Fitting a nanobody to the helices of a periplasmic heavy metal sensor

A lysine sits on the helical surface of a periplasmic heavy metal sensor from Flavobacterium, offering a binder both a charged tip and a long hydrocarbon stem. Around it lie a few greasy side chains and several more charges. This protein is our target, and the binder is a nanobody of 114 residues. All the structures and binding effects here come from computation, and none has been observed in an experiment.

The target sequence, which may be one domain of the protein: MLAFTINANAQENKSNAQENAKKESLELAQVVGISGTQVADFERLFEMKNQTLEIQDLSVERRTEMTRIVDLKIRASLTAEQMAKLEANTALYNKLVGKQPEKK

The starting nanobody: QVQLQESGGGLVQAGGSLRLSCAASGSISSSDIMGWYRQAPGKQREFVAISVKDKIEYAGSVKGRFTISRDNAKNTVYLQMNSLEPEDTAVYYCNVFKNFKDYWGQGTQVTVSA

The predicted pose of the binder on its target:
């Protein structure tokens, strides 16, 4: 009896996208100080970003568009003071917008 | 809740111009994102232009030819499309991002003939 053919990648990716989004939203809260309701809102935004990054054959053009849109949505949702704090943390900021790592 | 109504689409010859309008029915502030996307037959919906506060972004393929503008008193966003080419043929969608929600219009057809 053939026992197991498992596509764990699809289920694992879905779980990782949500778990990473929770972590990312809490990191944002720690750096810029967002409310509990904002934490949930940002979690949903980051989950969408993470799910998009996991698409097979995601083009550089589509990823760049996503990064720009996520960036603008973050900016629309934070005060100028909060945004300045985020911009000062370049590593977190790049992670939250899904910016492609530049160097290899 | 935000409802969006696009207008201004139509048939135009290459090199021509069109101006799209999108009226929003809800309360929209300058810090809400308003923008335009388009979807050509057989392609995915793609970004065209976005406006929020003092920031404007364009897709590379339309930069220099298209201009987004807003009339906050009328809750309306415009897309002035100049030097149109057949590759600009698509359904154009208005978008508003407010309170972590995206709102979409039903779209307006733009067809550019050679």
């Amino acid at each position: 009896m053939l026992a197991f053919t498992i596509n764990a990648n699809a289920q694992e990716n879905k779980s990782n996208a949500q778990e990473n989004a929770k972590k990312e939203s809490l990191e944002l809260a720690q750096v810029v100080g967002i409310s509990g309701t904002q934490v949930a809102d940002f979690e949903r935004l980051f989950e969408m970003k993470n799910q998009t990054l996991e698409i097979q054959d995601l083009s550089v053009e589509r990823r760049t568009e996503m990064t720009r849109i996520v960036d603008l949505k973050i900016r629309a949702s934070l005060t100028a003071e909060q945004m300045a704090k985020l911009e000062a943390n370049t590593a977190l900021y790049n992670k939250l917008v899904g910016k492609q790592p530049e160097k290899k | 809740q935000v409802q969006l109504q696009e207008s201004g689409g139509g048939l135009v010859q290459a090199g021509g111009s069109l101006r799209l309008s999108c009226a929003a029915s809800g309360s929209i502030s300058s810090s809400d994102i308003m923008g335009w996307y388009r979807q050509a037959p057989g392609k995915q919906r793609e970004f065209v232009a976005i406006s929020v506060k003092d920031k404007i972004e364009y897709a590379g393929s339309v930069k220099g030819r298209f201009t987004i503008s807003r009339d906050n008193a009328k809750n309306t966003v415009y897309l002035q499309m100049n030097s149109l080419e057949p590759e600009d043929t698509a359904v154009y969608y208005c978008n508003v991002f407010k309170n972590f929600k995206d709102y979409w219009g039903q779209g307006t057809q733009v067809t550019v003939s050679a």

Positions run sequentially along each chain, with no antibody numbering scheme. In the starting model, the lysine is target K73, and it meets binder I33 from CDR1 and F97 and D102 from CDR3. Binder F100 lies against target D41, F42 and S77, while framework residues reach target R62, E65 and I69. Each mutant is made from, and compared with, the best design so far, which we call the parent sequence.

We begin with F to L at position 97. Computationally, this mutant binds far less well than the parent sequence. In the parent, binder F97 rests against target K73, but with leucine the model finds no convincing way to dock the nanobody. Leucine is still hydrophobic, so the likely problem is the loss of a broad, flat ring for the lysine to lie along.

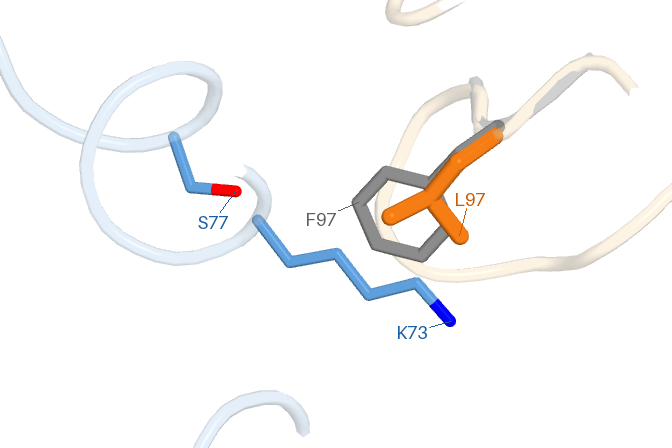
F to L at position 97, laid onto the parent's pose near target K73 and S77, with the old side chain gray, the new one orange and target residues blue. In every panel, a dashed line is a polar contact in that particular model; the text goes by what most predictions agree on, which may be fewer bonds.

Following S to Q at position 31, the target is predicted to be bound about as well as before. Either side chain at this CDR1 position only grazes target A76, which may be why the extra length matters little. Elsewhere, binder V52 gains a contact with target L72, and binder Q44 loses its hydrogen bond to target R62. We keep the serine.

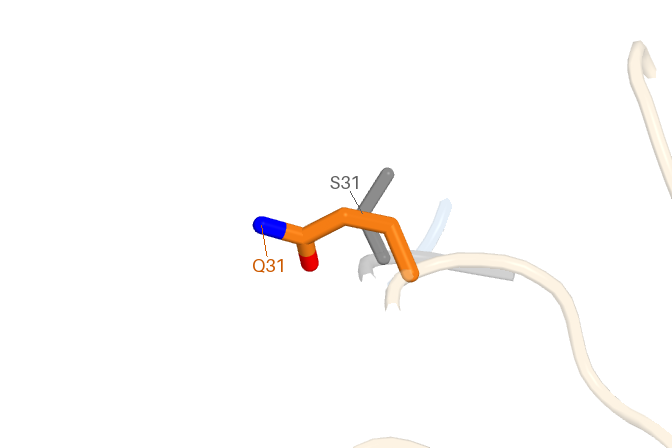
S to Q at position 31, with no target residue near enough to draw.

The predicted outcome of F to D at position 100 is a large loss of binding. Binder F100 covers target D41, F42 and S77, whereas the aspartate mutant has no reliable pose. The mutation removes a hydrophobic partner for F42 and would put a negative charge near D41, and either could be costly. The mutant is dropped.

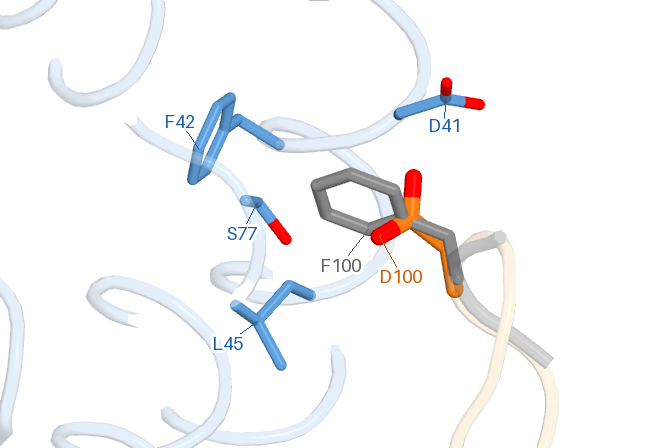
F to D at position 100, overlaid on the parent's pose beside target D41, F42, L45 and S77.

With F to T at position 97, predicted binding moves sharply downward. The ring that lay against target K73 gives way to a short, branched, polar side chain, and the model cannot settle on a complex. Threonine presumably covers even less of the lysine's stem than leucine does. The parent sequence stands.

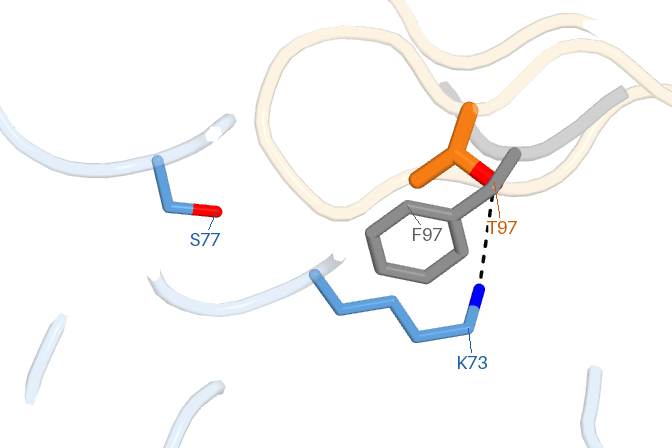
F to T at position 97, with target K73 and S77.

The mutant bearing K to S at position 55 and F to L at position 97 greatly underperforms the parent sequence in the model. Binder K55, in CDR2, sits near target R75, so serine might relieve some repulsion between like charges. There is no trustworthy pose in which to check. The leucine already fails alone, so all we learn about the serine is that it does not rescue it.

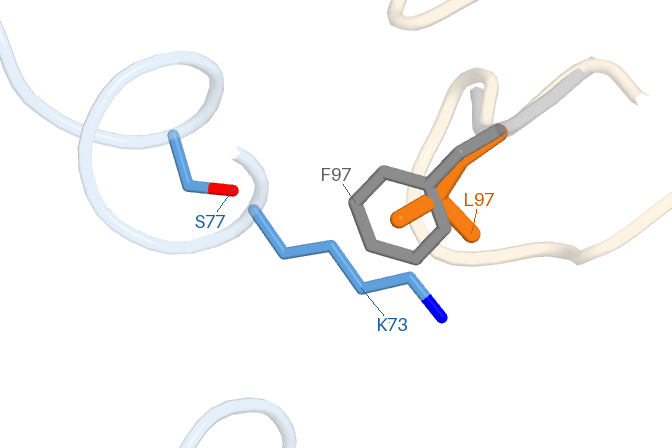
F to L at position 97, placed on the parent's pose next to target K73 and S77.

Next come I to E at position 33 and Y to F at position 58. Computationally, the pair binds much worse than the parent sequence, and no dependable pose emerges. Binder I33 nestles among target L72, K73 and A76, while binder Y58 only brushes target R68. A charge in that largely nonpolar spot is the likelier culprit, even with a lysine nearby, but the two mutations are not tested separately.

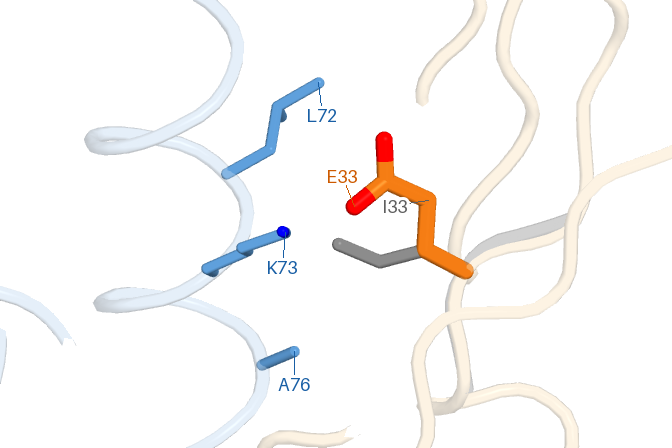
I to E at position 33, superimposed on the parent's pose with target L72, K73 and A76.

Following F to W at position 97, the target is expected to be bound far better than by the parent sequence. The partner is target K73 both before and after. Tryptophan's larger ring system can cover more of a lysine's stem, and its electron-rich face suits a nearby positive charge. That explanation is an inference, but it fits the order of tryptophan above phenylalanine, with leucine and threonine well behind. This mutant becomes the parent sequence.

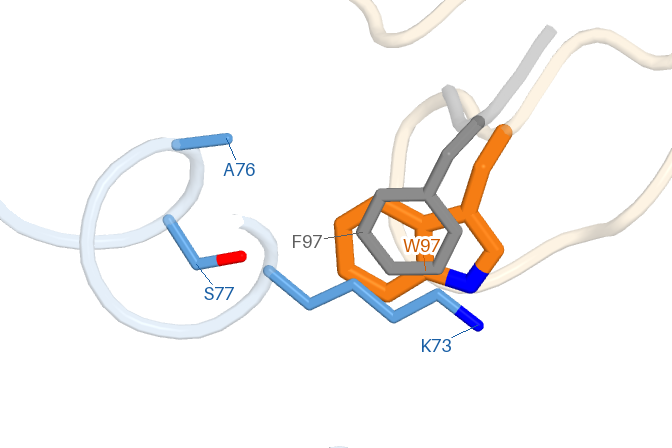
F to W at position 97, beside target K73, A76 and S77.

The computed outcome of I to T at position 56 together with E to D at position 57 is no real change in binding. Neither residue at binder position 56 holds a lasting contact with the target. Binder E57 only skims target R68 and L72, whereas D57 lies against R68 and forms a salt bridge. The bridge brings no net benefit in this pair, perhaps because water competes for exposed charges. Neither mutation is kept.

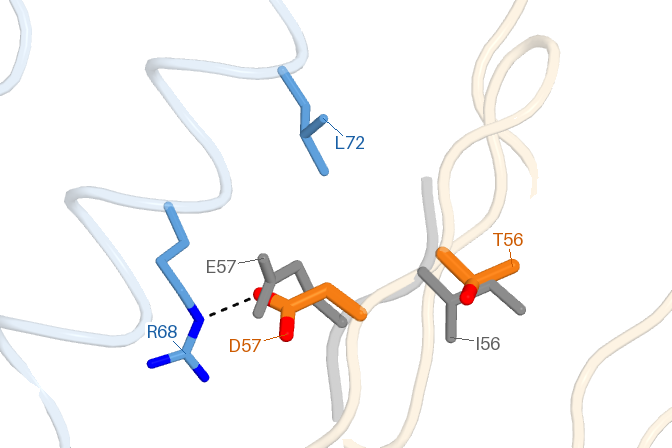
I to T at position 56 and E to D at position 57, with target R68 and L72.

For E to D at position 57 combined with W to L at position 97, predicted binding falls steeply. The parent's tryptophan contact with target K73 and its light touch on target R68 and L72 give way to a complex the model cannot place with confidence. The aspartate was tolerated in the previous mutant, so suspicion falls on the leucine. W97 stays.

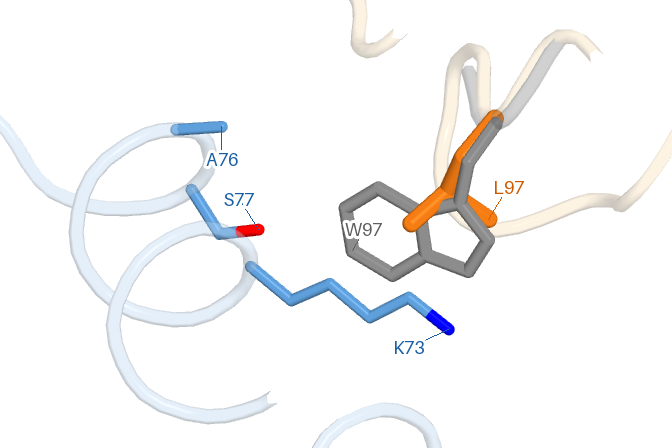
W to L at position 97, laid onto the parent's pose near target K73, A76 and S77.

The mutant bearing F to P at position 100 is predicted to fall far short of the parent sequence. In this parent, binder F100 reaches target L45 as well as D41, F42 and S77. With proline there is no credible pose. Its small ring probably cannot span that patch, and its constrained backbone may also reshape CDR3. We keep the phenylalanine.

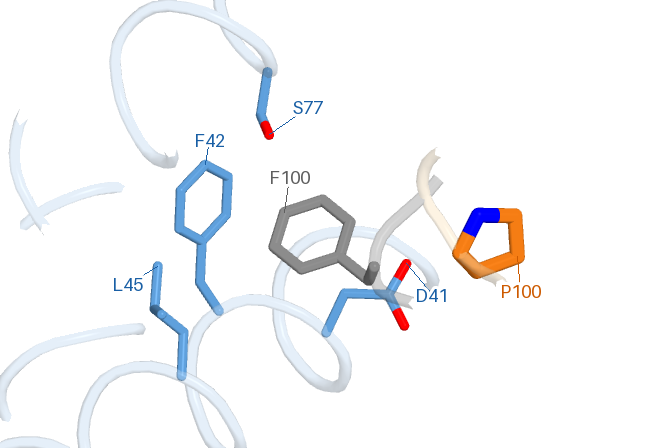
F to P at position 100, overlaid on the parent's pose with target D41, F42, L45 and S77.

Computationally, V to I at position 52 with W to F at position 97 binds much more weakly than the parent sequence. Binder V52 lies against target L72, while I52 meets target A76 instead. The phenylalanine still touches target K73. Undoing the earlier tryptophan gain could account for the drop, although the isoleucine may contribute. Both mutations are discarded.

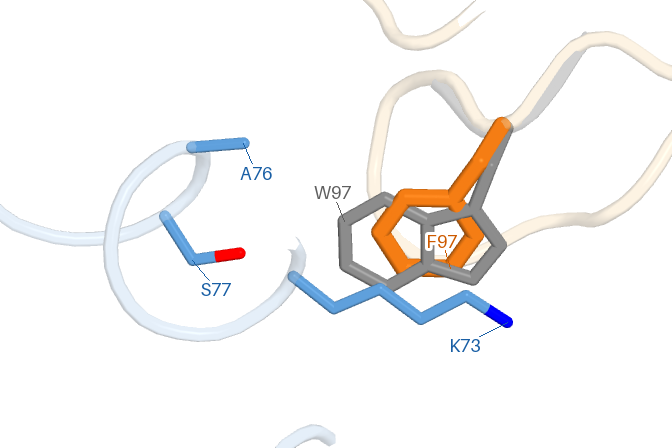
W to F at position 97, next to target K73, A76 and S77.

Following K to F at position 55 and F to A at position 100, the target is predicted to be bound far worse. Binder K55 rests on target L72 in this parent, and phenylalanine does the same. Alanine at position 100 keeps target F42 but loses D41, L45 and S77, and binder W97 picks up L45. The uncovered patch is the more plausible cause, though the pair cannot prove it. The parent sequence is unchanged.

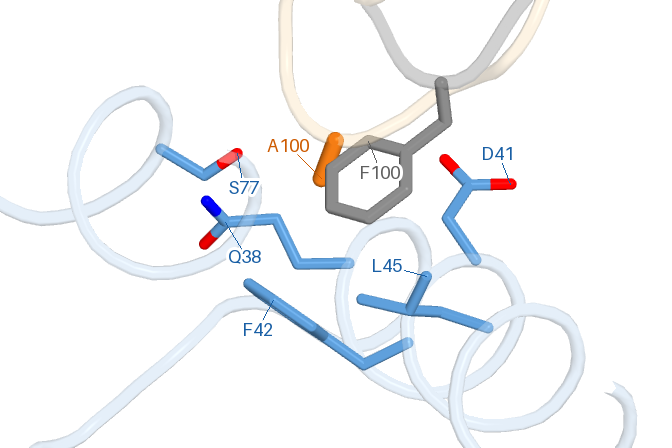
F to A at position 100, with target Q38, D41, F42, L45 and S77.

The predicted outcome of I to L at position 33 plus F to M at position 100 is essentially unchanged binding. Binder L33 keeps target K73 but lets go of L72 and A76, and binder I50 also loses L72. Methionine holds on to target D41, F42 and S77, though not L45. A long hydrophobic side chain can apparently stand in for the ring, unless a gain from one mutation is hiding a cost from the other. The pair is not carried forward.

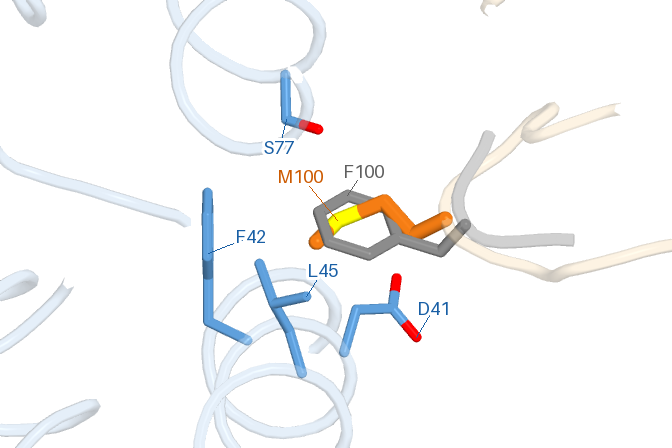
F to M at position 100, beside target D41, F42, L45 and S77.

With S to N at position 31 and I to L at position 33, predicted binding moves upward. Binder N31 only grazes target A76, as the serine did. Binder L33 again keeps K73 while giving up L72 and A76, and binder I50 again loses L72. These contacts do not explain the gain, and neither mutation can claim it alone. Both go into the new parent sequence.

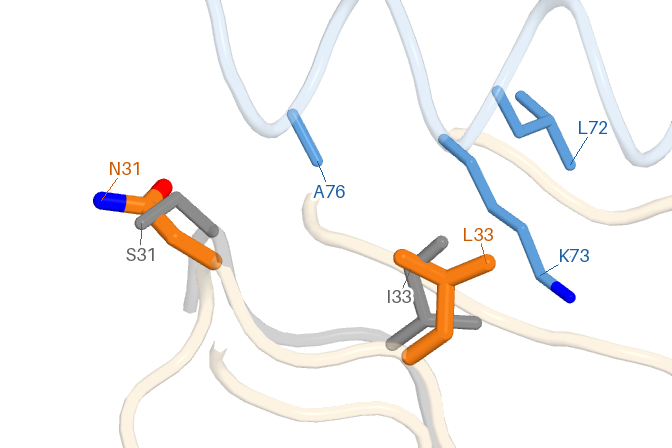
S to N at position 31 and I to L at position 33, with target L72, K73 and A76.

The mutant bearing L to W at position 33 and V to Y at position 52 underperforms the parent sequence by a wide margin in the model. Binder W33 adds target L72 to its K73 contact, while Y52 trades L72 for A76. In the framework, binder Q44 reaches target I55 and binder R45 makes a backbone hydrogen bond to target R62. However, binder E46 loses its salt bridge to R62, and binder K55 comes off L72. Two bulky rings may crowd this stretch of helix, and neither is kept.

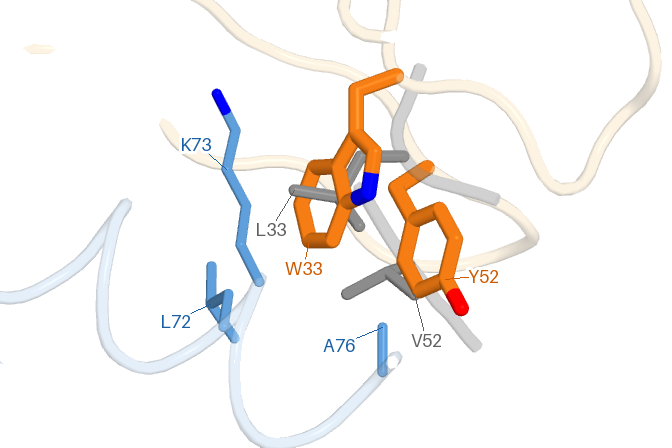
L to W at position 33 and V to Y at position 52, near target L72, K73 and A76.

Computationally, E to N at position 57 with D to F at position 102 binds far worse than the parent sequence, and the pose shifts. In this parent, binder E57 forms a salt bridge with target R68. Asparagine offers a hydrogen bond instead and touches both R68 and L72. Binder D102 is only in glancing contact with target K73, whereas F102 settles on target I69.

Binder N31 gains a backbone hydrogen bond to K73, L33 meets I69, and Y37 hydrogen bonds to target E65. Meanwhile, binder E46 loses its bridge to target R62, and F47 leaves E65 and I69. The new contacts seem a poor trade for the old, but we cannot tell which mutation drives the shift. Both are dropped.

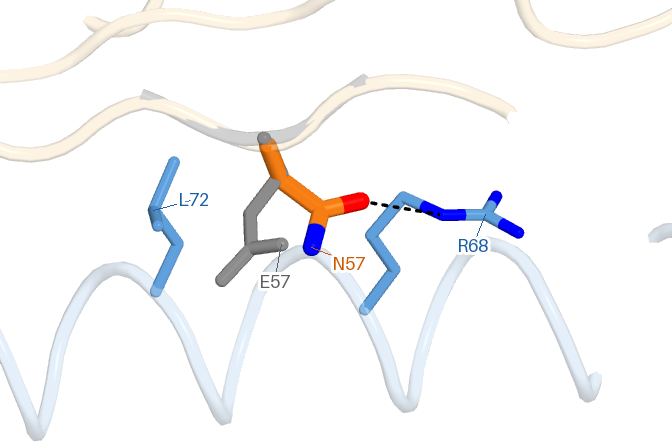
E to N at position 57, with the old binder laid onto the new pose beside target R68 and L72.

Following I to L at position 50, the target is expected to be bound about as well as by the parent sequence. Binder I50, in CDR2, hardly reaches target L72, while leucine sits against it. Binder L33 also gains L72, V52 gains A76, and F47 makes a backbone hydrogen bond to target E65. The added contacts bring no clear predicted benefit, so the isoleucine stays.

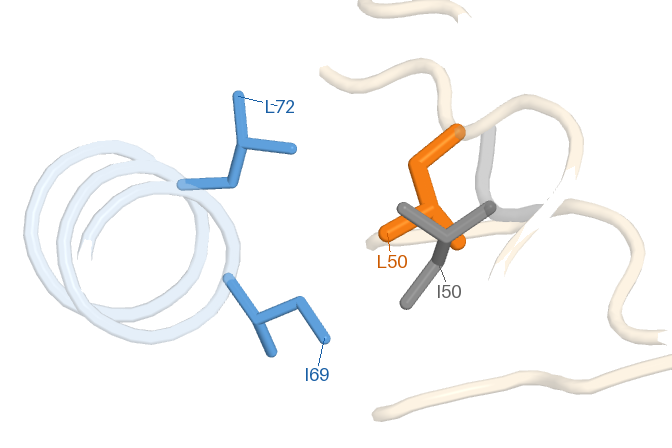
I to L at position 50, with target I69 and L72.

The best design overall carries S to N at position 31, I to L at position 33 and F to W at position 97. It has a confidently modelled interface and is predicted to bind far better than the starting nanobody.

Its sequence: QVQLQESGGGLVQAGGSLRLSCAASGSISSNDLMGWYRQAPGKQREFVAISVKDKIEYAGSVKGRFTISRDNAKNTVYLQMNSLEPEDTAVYYCNVWKNFKDYWGQGTQVTVSA

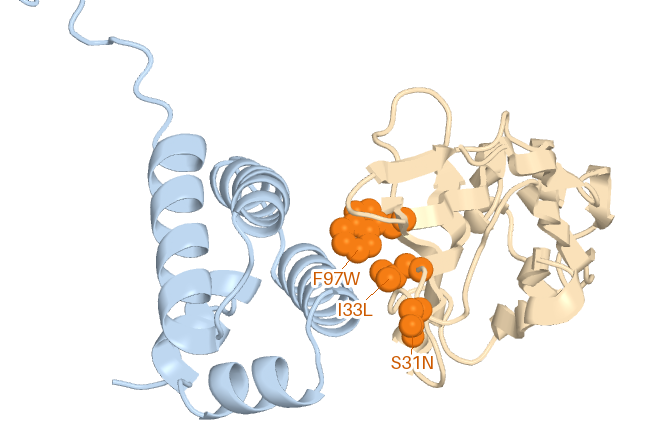
The final complex, with the target pale blue, the binder pale orange and the side chains that differ from the start as orange spheres.

So what does this target want? Above all, the predictions favor a large aromatic ring at binder position 97 against target K73, with tryptophan the best of those tried and leucine and threonine to be avoided. At binder position 100 they favor a sizeable hydrophobic side chain across target D41, F42, L45 and S77. Phenylalanine serves, and methionine is tolerated alongside L33. Aspartate and proline fare badly, as does alanine in the one pair that includes it.

Near target L72 and K73, the predictions lean toward modest aliphatic residues, with binder L33 (accompanied by N31) and V52. Mutants with a charge at position 33 or rings at both positions do poorly, although those changes are never isolated. The favored pose also rests binder K55 on target L72 and binder F47 on target E65 and I69, with acidic binder E46 and E57 paired to target R62 and R68. The predictions favor preserving that arrangement and the two CDR3 rings over simply adding contacts around them.